# Substitutions in a nanobody designed against a DUF3006 protein

The target is a DUF3006 domain-containing protein from Oscillospiraceae.

Target sequence: MEYYAIDRIEGNYAVCEKDGETMVNISRALLPEGAGEGGVLRRLADGSFALDREEEERRRKEALELTDGLFDE

Starting nanobody, numbered sequentially along the chain: QVQLQESGGGLEQAGDSLRLSCAASGLTFSFYPVGWFRQAPGKEREFVAYIFWVGDRTYYTNSVKGRFTISRDNAKNTVYLQMNSLKPEDTAVYYCARGGVYSTSVEEEAFAYWGQGTQVTVSS

All structures and binding changes described here are computed predictions, not experimental observations.

## Glutamine in place of Tyr102

Does glutamine in place of the binder's Tyr102 give better predicted affinity than the starting design has? No, far poorer.

In CDR3, Tyr102 rests against the target's Ala5, Gly38, Val40 and Arg59 and hydrogen-bonds to the Gly38 backbone. With glutamine, no reliable binding arrangement emerges. A flexible, polar side chain probably cannot replace the ring's broad surface, and tyrosine stays.

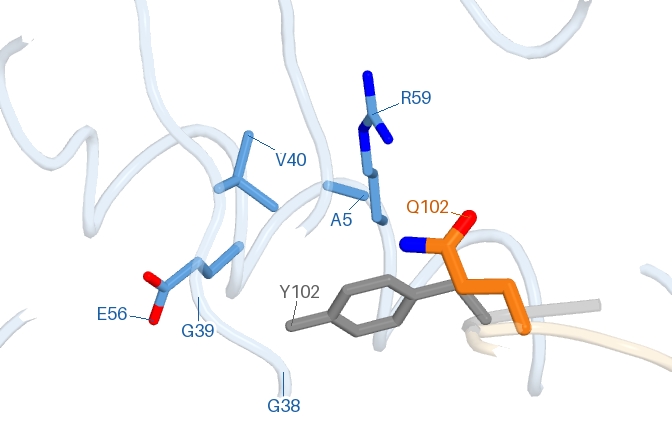
Glutamine in place of Tyr102 near Ala5, Gly38, Val40 and Arg59, with the old side chain gray, the new one orange and target residues blue. The close-ups each come from a single predicted structure, whose polar contacts are dashed; only those that persist from model to model count as bonds in the text.

## Leucine in place of Ala112

If the starting design takes leucine in place of Ala112, which way does predicted binding move? Probably nowhere.

This CDR3 alanine has no consistent contact with the target. Leucine only grazes the target's Asp7, while the binder's Val54 loses contact with the target's Arg60. The extra bulk seems to find little to grip, so alanine remains.

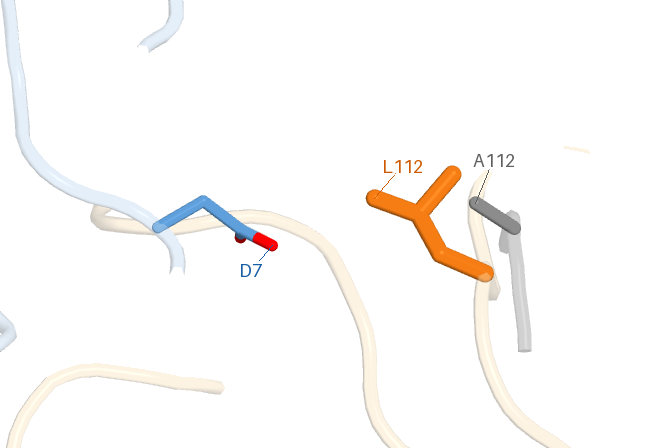
Leucine in place of Ala112, beside the target's Asp7.

## Alanine in place of Gly100

Does alanine in place of Gly100 tend to improve or spoil modelled binding? It seems to do neither.

Gly100, also in CDR3, brushes the target's Asp7. Alanine brushes Glu17 as well, but a methyl group has little to offer two acidic side chains. The starting design is still the best so far.

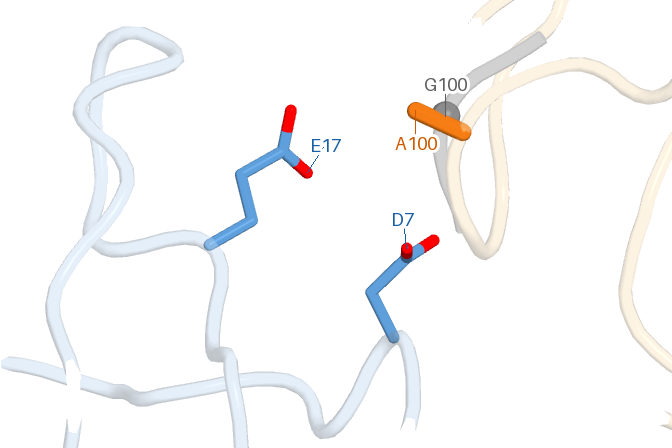
Alanine in place of Gly100, with the target's Asp7 and Glu17.

## Asparagine in place of Leu27

Is asparagine in place of Leu27 expected to increase affinity? Yes, an increase is expected.

In CDR1, leucine leans on the target's Glu37. Asparagine hardly touches that residue, although the binder's Val2 now settles against the target's Arg8. A polar amide may suit these charged surroundings better, but the contacts do not fully explain the gain. This becomes the best design so far.

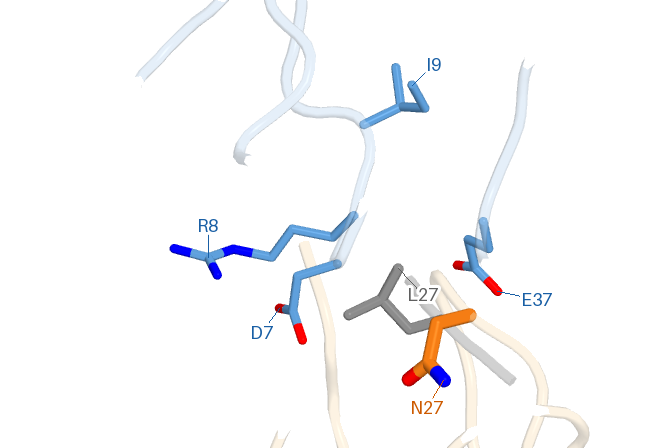
Asparagine in place of Leu27, near the target's Asp7, Arg8, Ile9 and Glu37.

## Leucine in place of Phe31

What does leucine in place of Phe31 do to predicted binding? It weakens it.

The CDR1 phenylalanine covers the target's Glu37 and Gly38, whereas leucine reaches only Glu37. The binder also loses Thr28's hydrogen bonds to Glu37 and Val2's contact with Arg8. A flat ring probably fits this target loop better and steadies its neighbors, so Phe31 stays.

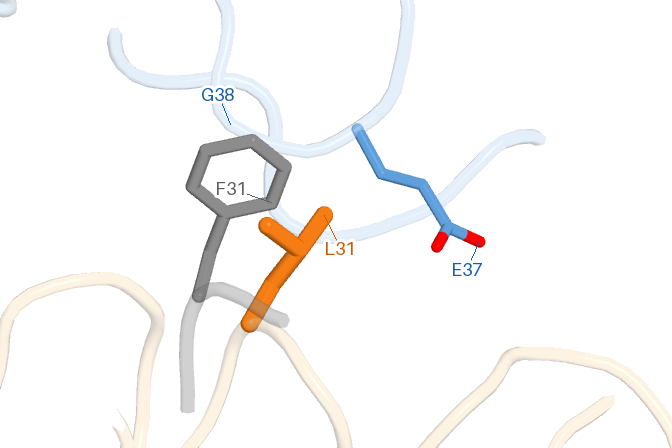
Leucine in place of Phe31, with the target's Glu37 and Gly38.

## Phenylalanine in place of Tyr102

Is phenylalanine in place of Tyr102 bad news for binding? Yes, predicted binding suffers.

The ring still meets the target's Ala5, Val40 and Arg59, but both the packing and the hydrogen bond at Gly38 disappear. Since the two side chains differ only by a hydroxyl, that group appears to matter in its own right. Tyrosine is retained.

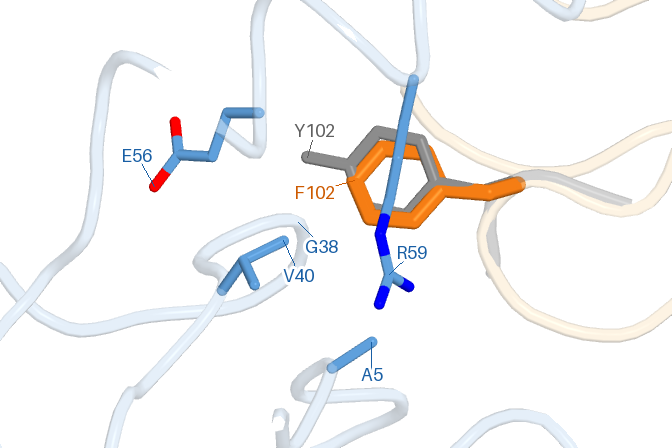
Phenylalanine in place of Tyr102, among the target's Ala5, Gly38, Val40 and Arg59.

## Leucine at 31, asparagine at 32 and phenylalanine at 102

Do leucine in place of Phe31, asparagine in place of Tyr32 and phenylalanine in place of Tyr102 give better predicted affinity than the best design so far? No, far poorer.

The complex cannot be modelled with confidence. Two of these substitutions are already unfavorable alone, and the third replaces a CDR1 tyrosine that lies against the target's Asp7 and hydrogen-bonds to its backbone. Asparagine's share of the loss is unknown, and all three are dropped.

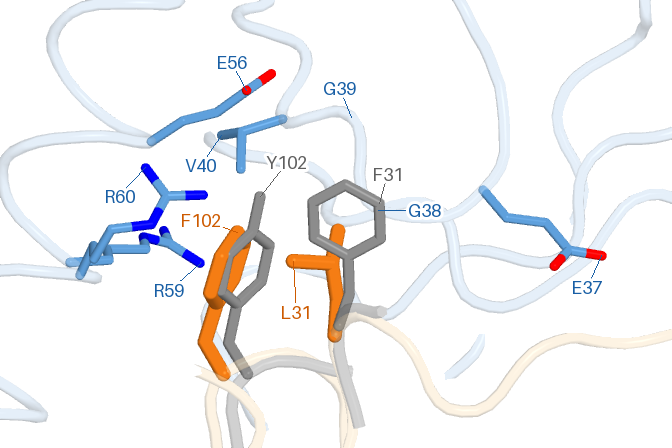
Phenylalanine in place of Tyr102 and leucine in place of Phe31, near the target's Glu37, Gly38, Val40 and Arg59.

## Tryptophan at 31, glutamate at 59 and serine at 102

With tryptophan in place of Phe31, glutamate in place of Tyr59 and serine in place of Tyr102, where does predicted binding go? Steeply downward, most likely.

Again, no dependable placement is found. Serine removes the ring at 102, tryptophan enlarges the one at 31, and glutamate adds negative charge in CDR2, where Tyr59 skims the target's Leu70 and acidic Asp72. Any of these could contribute, and none is kept.

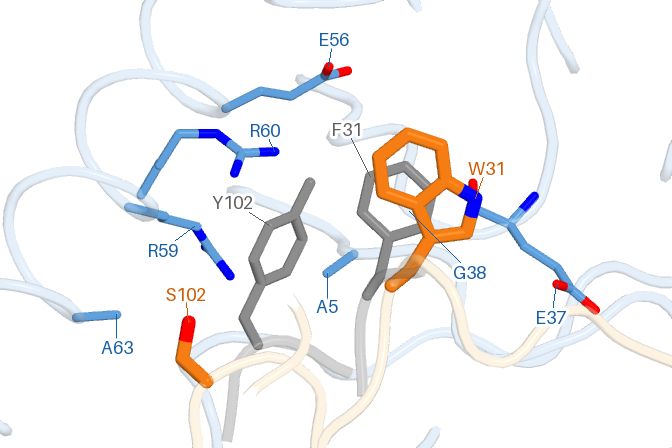
Serine in place of Tyr102 and tryptophan in place of Phe31, laid onto the earlier design's pose near the target's Ala5, Glu37, Gly38 and Arg59.

## Serine at 28, serine at 50 and isoleucine at 52

Do serine in place of Thr28, serine in place of Tyr50 and isoleucine in place of Phe52 tend to improve or spoil modelled binding? They tend to improve it.

In CDR1, Ser28 preserves threonine's backbone and side-chain hydrogen bonds to the target's Glu37. In CDR2, Ser50 lightly meets the target's Phe71, where tyrosine had no lasting contact. Ile52 keeps phenylalanine's packing on Thr67 and Phe71 but gives up Ala63.

Smaller side chains may let this hydrophobic patch sit more comfortably, though no single substitution can be credited. All three carry forward in the new best design so far.

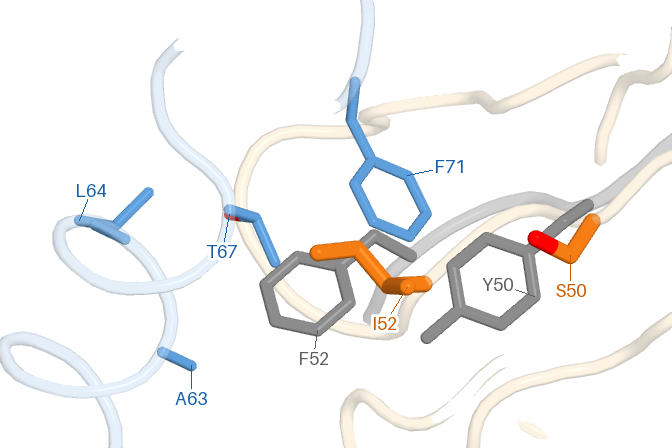
Isoleucine in place of Phe52 and serine in place of Tyr50, facing the target's Ala63, Thr67 and Phe71.

## Leucine in place of Asn27

Is leucine in place of Asn27 expected to increase affinity? No, a decrease is expected.

In the best design so far, Asn27 hydrogen-bonds to the target's Glu37 and the backbone of Asp7. Leucine's side chain can form neither bond and only skims Glu37. This supports a preference for a polar residue here, and asparagine stays.

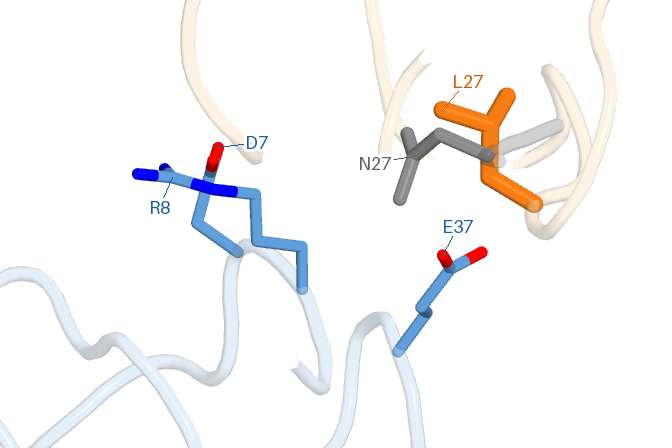
Leucine in place of Asn27, near the target's Asp7, Arg8 and Glu37.

## Isoleucine at 50, aspartate at 98 and histidine at 113

What do isoleucine in place of Ser50, aspartate in place of Arg98 and histidine in place of Tyr113 do to predicted binding? They weaken it greatly.

No convincing complex forms in the model. Beforehand, Ser50 just reaches the target's Phe71, while in CDR3 Arg98 makes a salt bridge with Asp7 and Tyr113 hydrogen-bonds to Asp7 and Arg8. Putting an acid opposite Asp7 is a plausible culprit, but its effect is not isolated. The set is discarded.

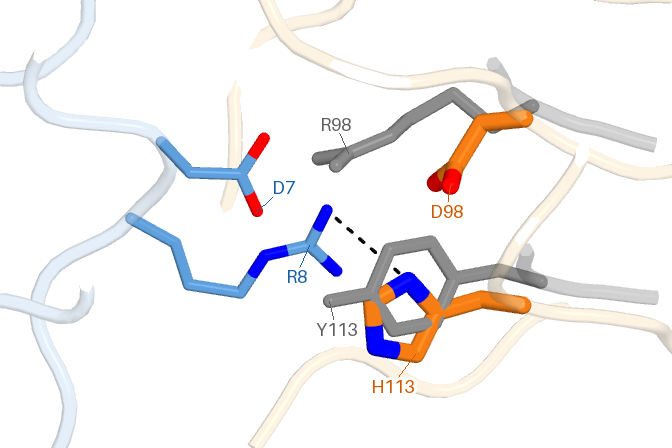
Histidine in place of Tyr113 and aspartate in place of Arg98, with the target's Asp7 and Arg8.

## Histidine in place of Tyr32

Is histidine in place of Tyr32 bad news for binding? No, good news: predicted binding rises.

Histidine keeps the hydrogen bond to the target's Asp7 backbone and trades tyrosine's packing for a hydrogen bond to the Asp7 side chain. That polar pairing apparently outweighs a new close approach between like charges, the binder's Arg98 and the target's Arg8. His32 joins the best design so far.

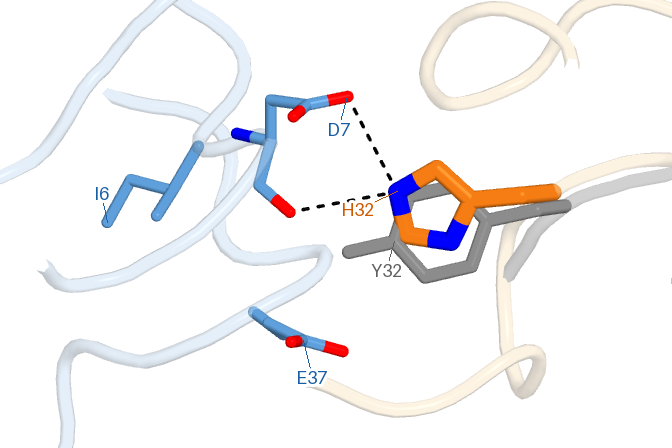
Histidine in place of Tyr32, near the target's Ile6, Asp7 and Glu37.

## Lysine in place of Phe31

Does lysine in place of Phe31 give better predicted affinity than the best design so far? No, poorer.

Lysine stays against the target's Gly38 but loses Glu37, forming no salt bridge despite their opposite charges. Elsewhere, the binder's Tyr60 gains a backbone hydrogen bond and Lys65 a salt bridge, both to the target's Asp72. These apparently cannot make up for the ring, so phenylalanine remains.

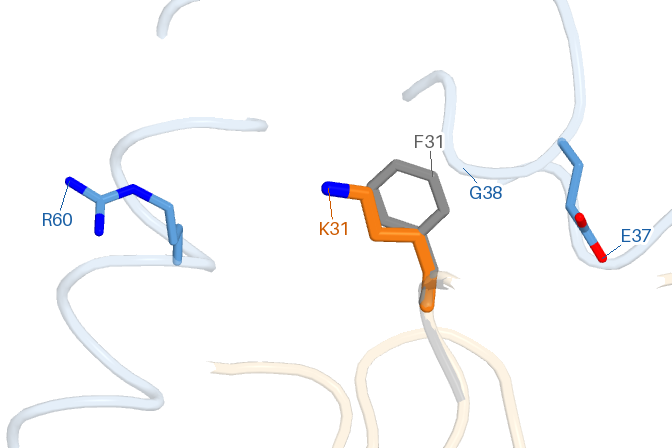
Lysine in place of Phe31, with the target's Glu37, Gly38 and Arg60.

## Tyrosine in place of Gly55

If the best design so far acquires tyrosine in place of Gly55, which way does predicted binding move? It probably stays flat.

This CDR2 glycine scarcely reaches Leu64 on the target's helix. Tyrosine lies against it, but the binder's Arg57 loses its own packing there. One contact seems simply to replace another, and glycine stays.

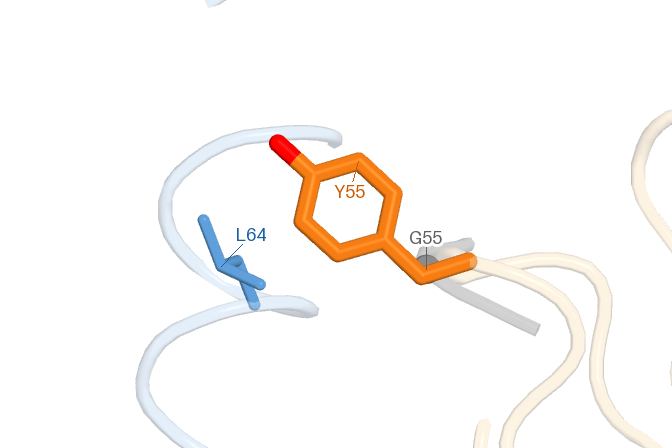
Tyrosine in place of Gly55, beside the target's Leu64.

## Glycine at 28, glutamate at 52 and glutamate at 54

Do glycine in place of Ser28 and glutamates in place of Ile52 and Val54 tend to improve or spoil modelled binding? They tend to spoil it badly.

Gly28 loses the hydrogen bonds to the target's Glu37, and the binder shifts position. Glu52 meets the target's Leu64 instead of Thr67 and Phe71, while Glu54 swaps packing on Ala63 and Leu64 for a salt bridge with Arg60. Despite some new contacts elsewhere, the binder's Arg57 loses its hydrogen bonds to Leu64 and Thr67.

Charges probably suit this largely nonpolar surface poorly, though the glycine may share the blame. None is carried forward.

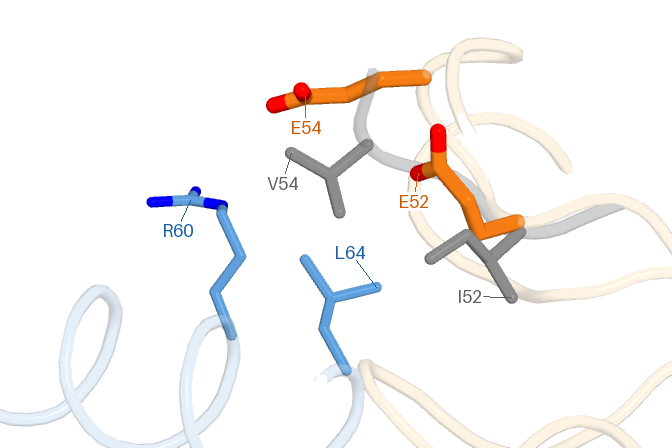
Glutamates in place of Val54 and Ile52 near the target's Arg60 and Leu64, with the old binder laid onto the new pose.

## Histidine in place of Ser28

Is histidine in place of Ser28 expected to increase affinity? No, little change is expected.

Histidine maintains the hydrogen bonds to the target's Glu37 and adds packing against it, while the binder's Tyr113 stops packing on the target's Arg8. Hydrogen bonding seems more important here than size. Serine is kept.

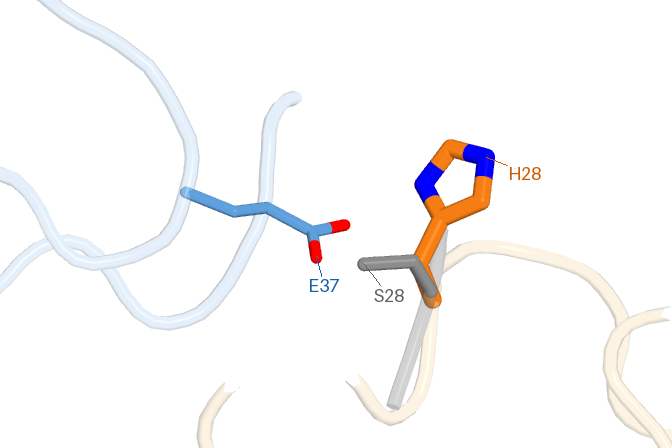
Histidine in place of Ser28, beside the target's Glu37.

## Tyrosine in place of Phe31

What does tyrosine in place of Phe31 do to predicted binding? Nothing notable; it holds steady.

Both rings cover the target's Glu37 and Gly38, and the hydroxyl adds no hydrogen bond. Together with the leucine and lysine results, this suggests that the aromatic ring is what counts. Phe31 remains.

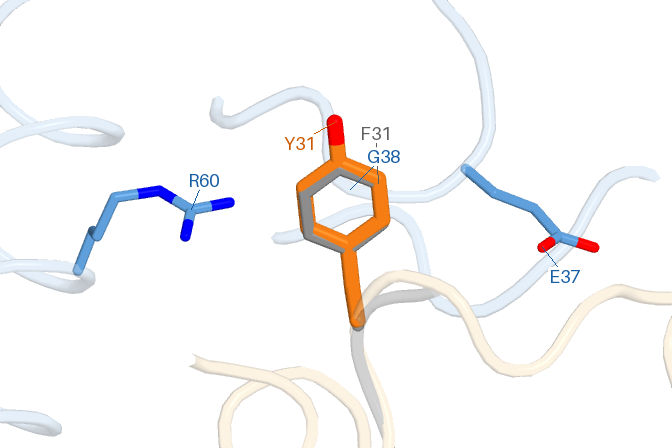
Tyrosine in place of Phe31, with the target's Glu37, Gly38 and Arg60.

## Tyrosine at 28, asparagine at 31 and asparagine at 98

Are tyrosine in place of Ser28 and asparagines in place of Phe31 and Arg98 bad news for binding? Yes, predicted binding falls sharply.

Tyr28 rests on the target's Arg8 and Glu37 without serine's hydrogen bonds. Asn31 keeps Gly38 and hydrogen-bonds to the target's Arg60, but lets go of Glu37. Asn98 removes the like-charge encounter with Arg8 along with the salt bridge to Asp7. The losses probably add up, and the set is not adopted.

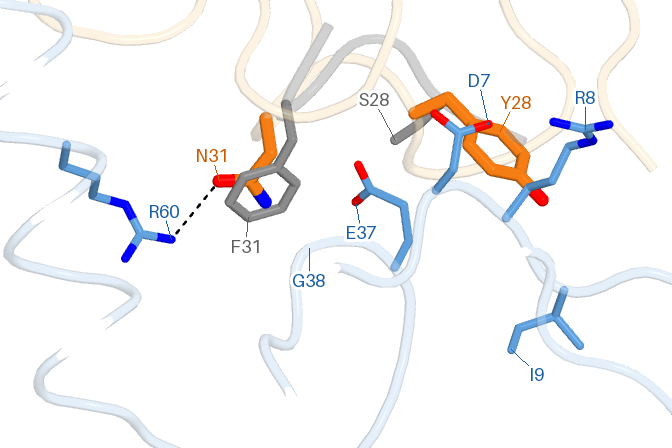
Asparagine in place of Phe31 and tyrosine in place of Ser28, near the target's Arg8, Glu37, Gly38 and Arg60.

## The resulting design

The best design overall carries Asn27, Ser28, His32, Ser50 and Ile52. It is predicted to bind far better than the starting nanobody, with a confidently modelled interface.

Final sequence: QVQLQESGGGLEQAGDSLRLSCAASGNSFSFHPVGWFRQAPGKEREFVASIIWVGDRTYYTNSVKGRFTISRDNAKNTVYLQMNSLKPEDTAVYYCARGGVYSTSVEEEAFAYWGQGTQVTVSS

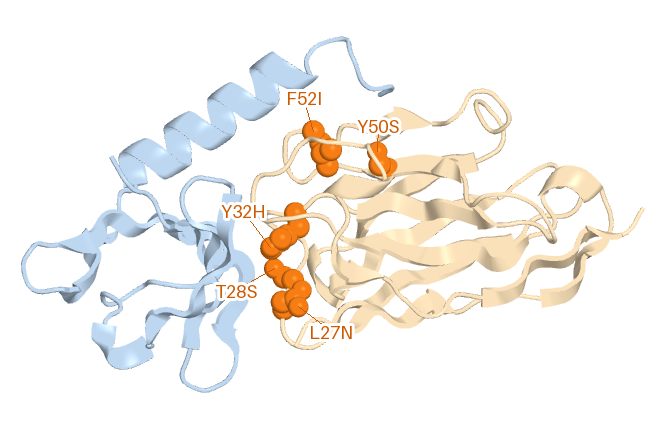
The final complex, with the target pale blue, the binder pale orange and side chains that differ from the start as orange spheres.

## What this target wants from a binder

Around the target's Gly38, the predictions favor two aromatic residues on the binder: tyrosine at 102, with both ring and hydroxyl, and phenylalanine or tyrosine at 31.

Near the target's Asp7, Arg8 and Glu37, they favor polar partners: asparagine at 27, histidine at 32 and a hydrogen-bonding residue such as serine or histidine at 28. The binder's Arg98, Val101 and Tyr113 also hold this region, though none is tested alone.

Along the target's stretch from Arg60 to Phe71, the favored design offers nonpolar Ile52, Trp53 and Val54, with a small Ser50 nearby and Arg57 supplying hydrogen bonds and salt bridges.

The predictions argue against replacing Tyr102, losing the ring at 31 or putting leucine at 27. More tentatively, since the evidence comes from combined substitutions, they disfavor removing Arg98 or placing acids at 52 and 54. Added bulk at 55, 100 or 112 brings no predicted benefit.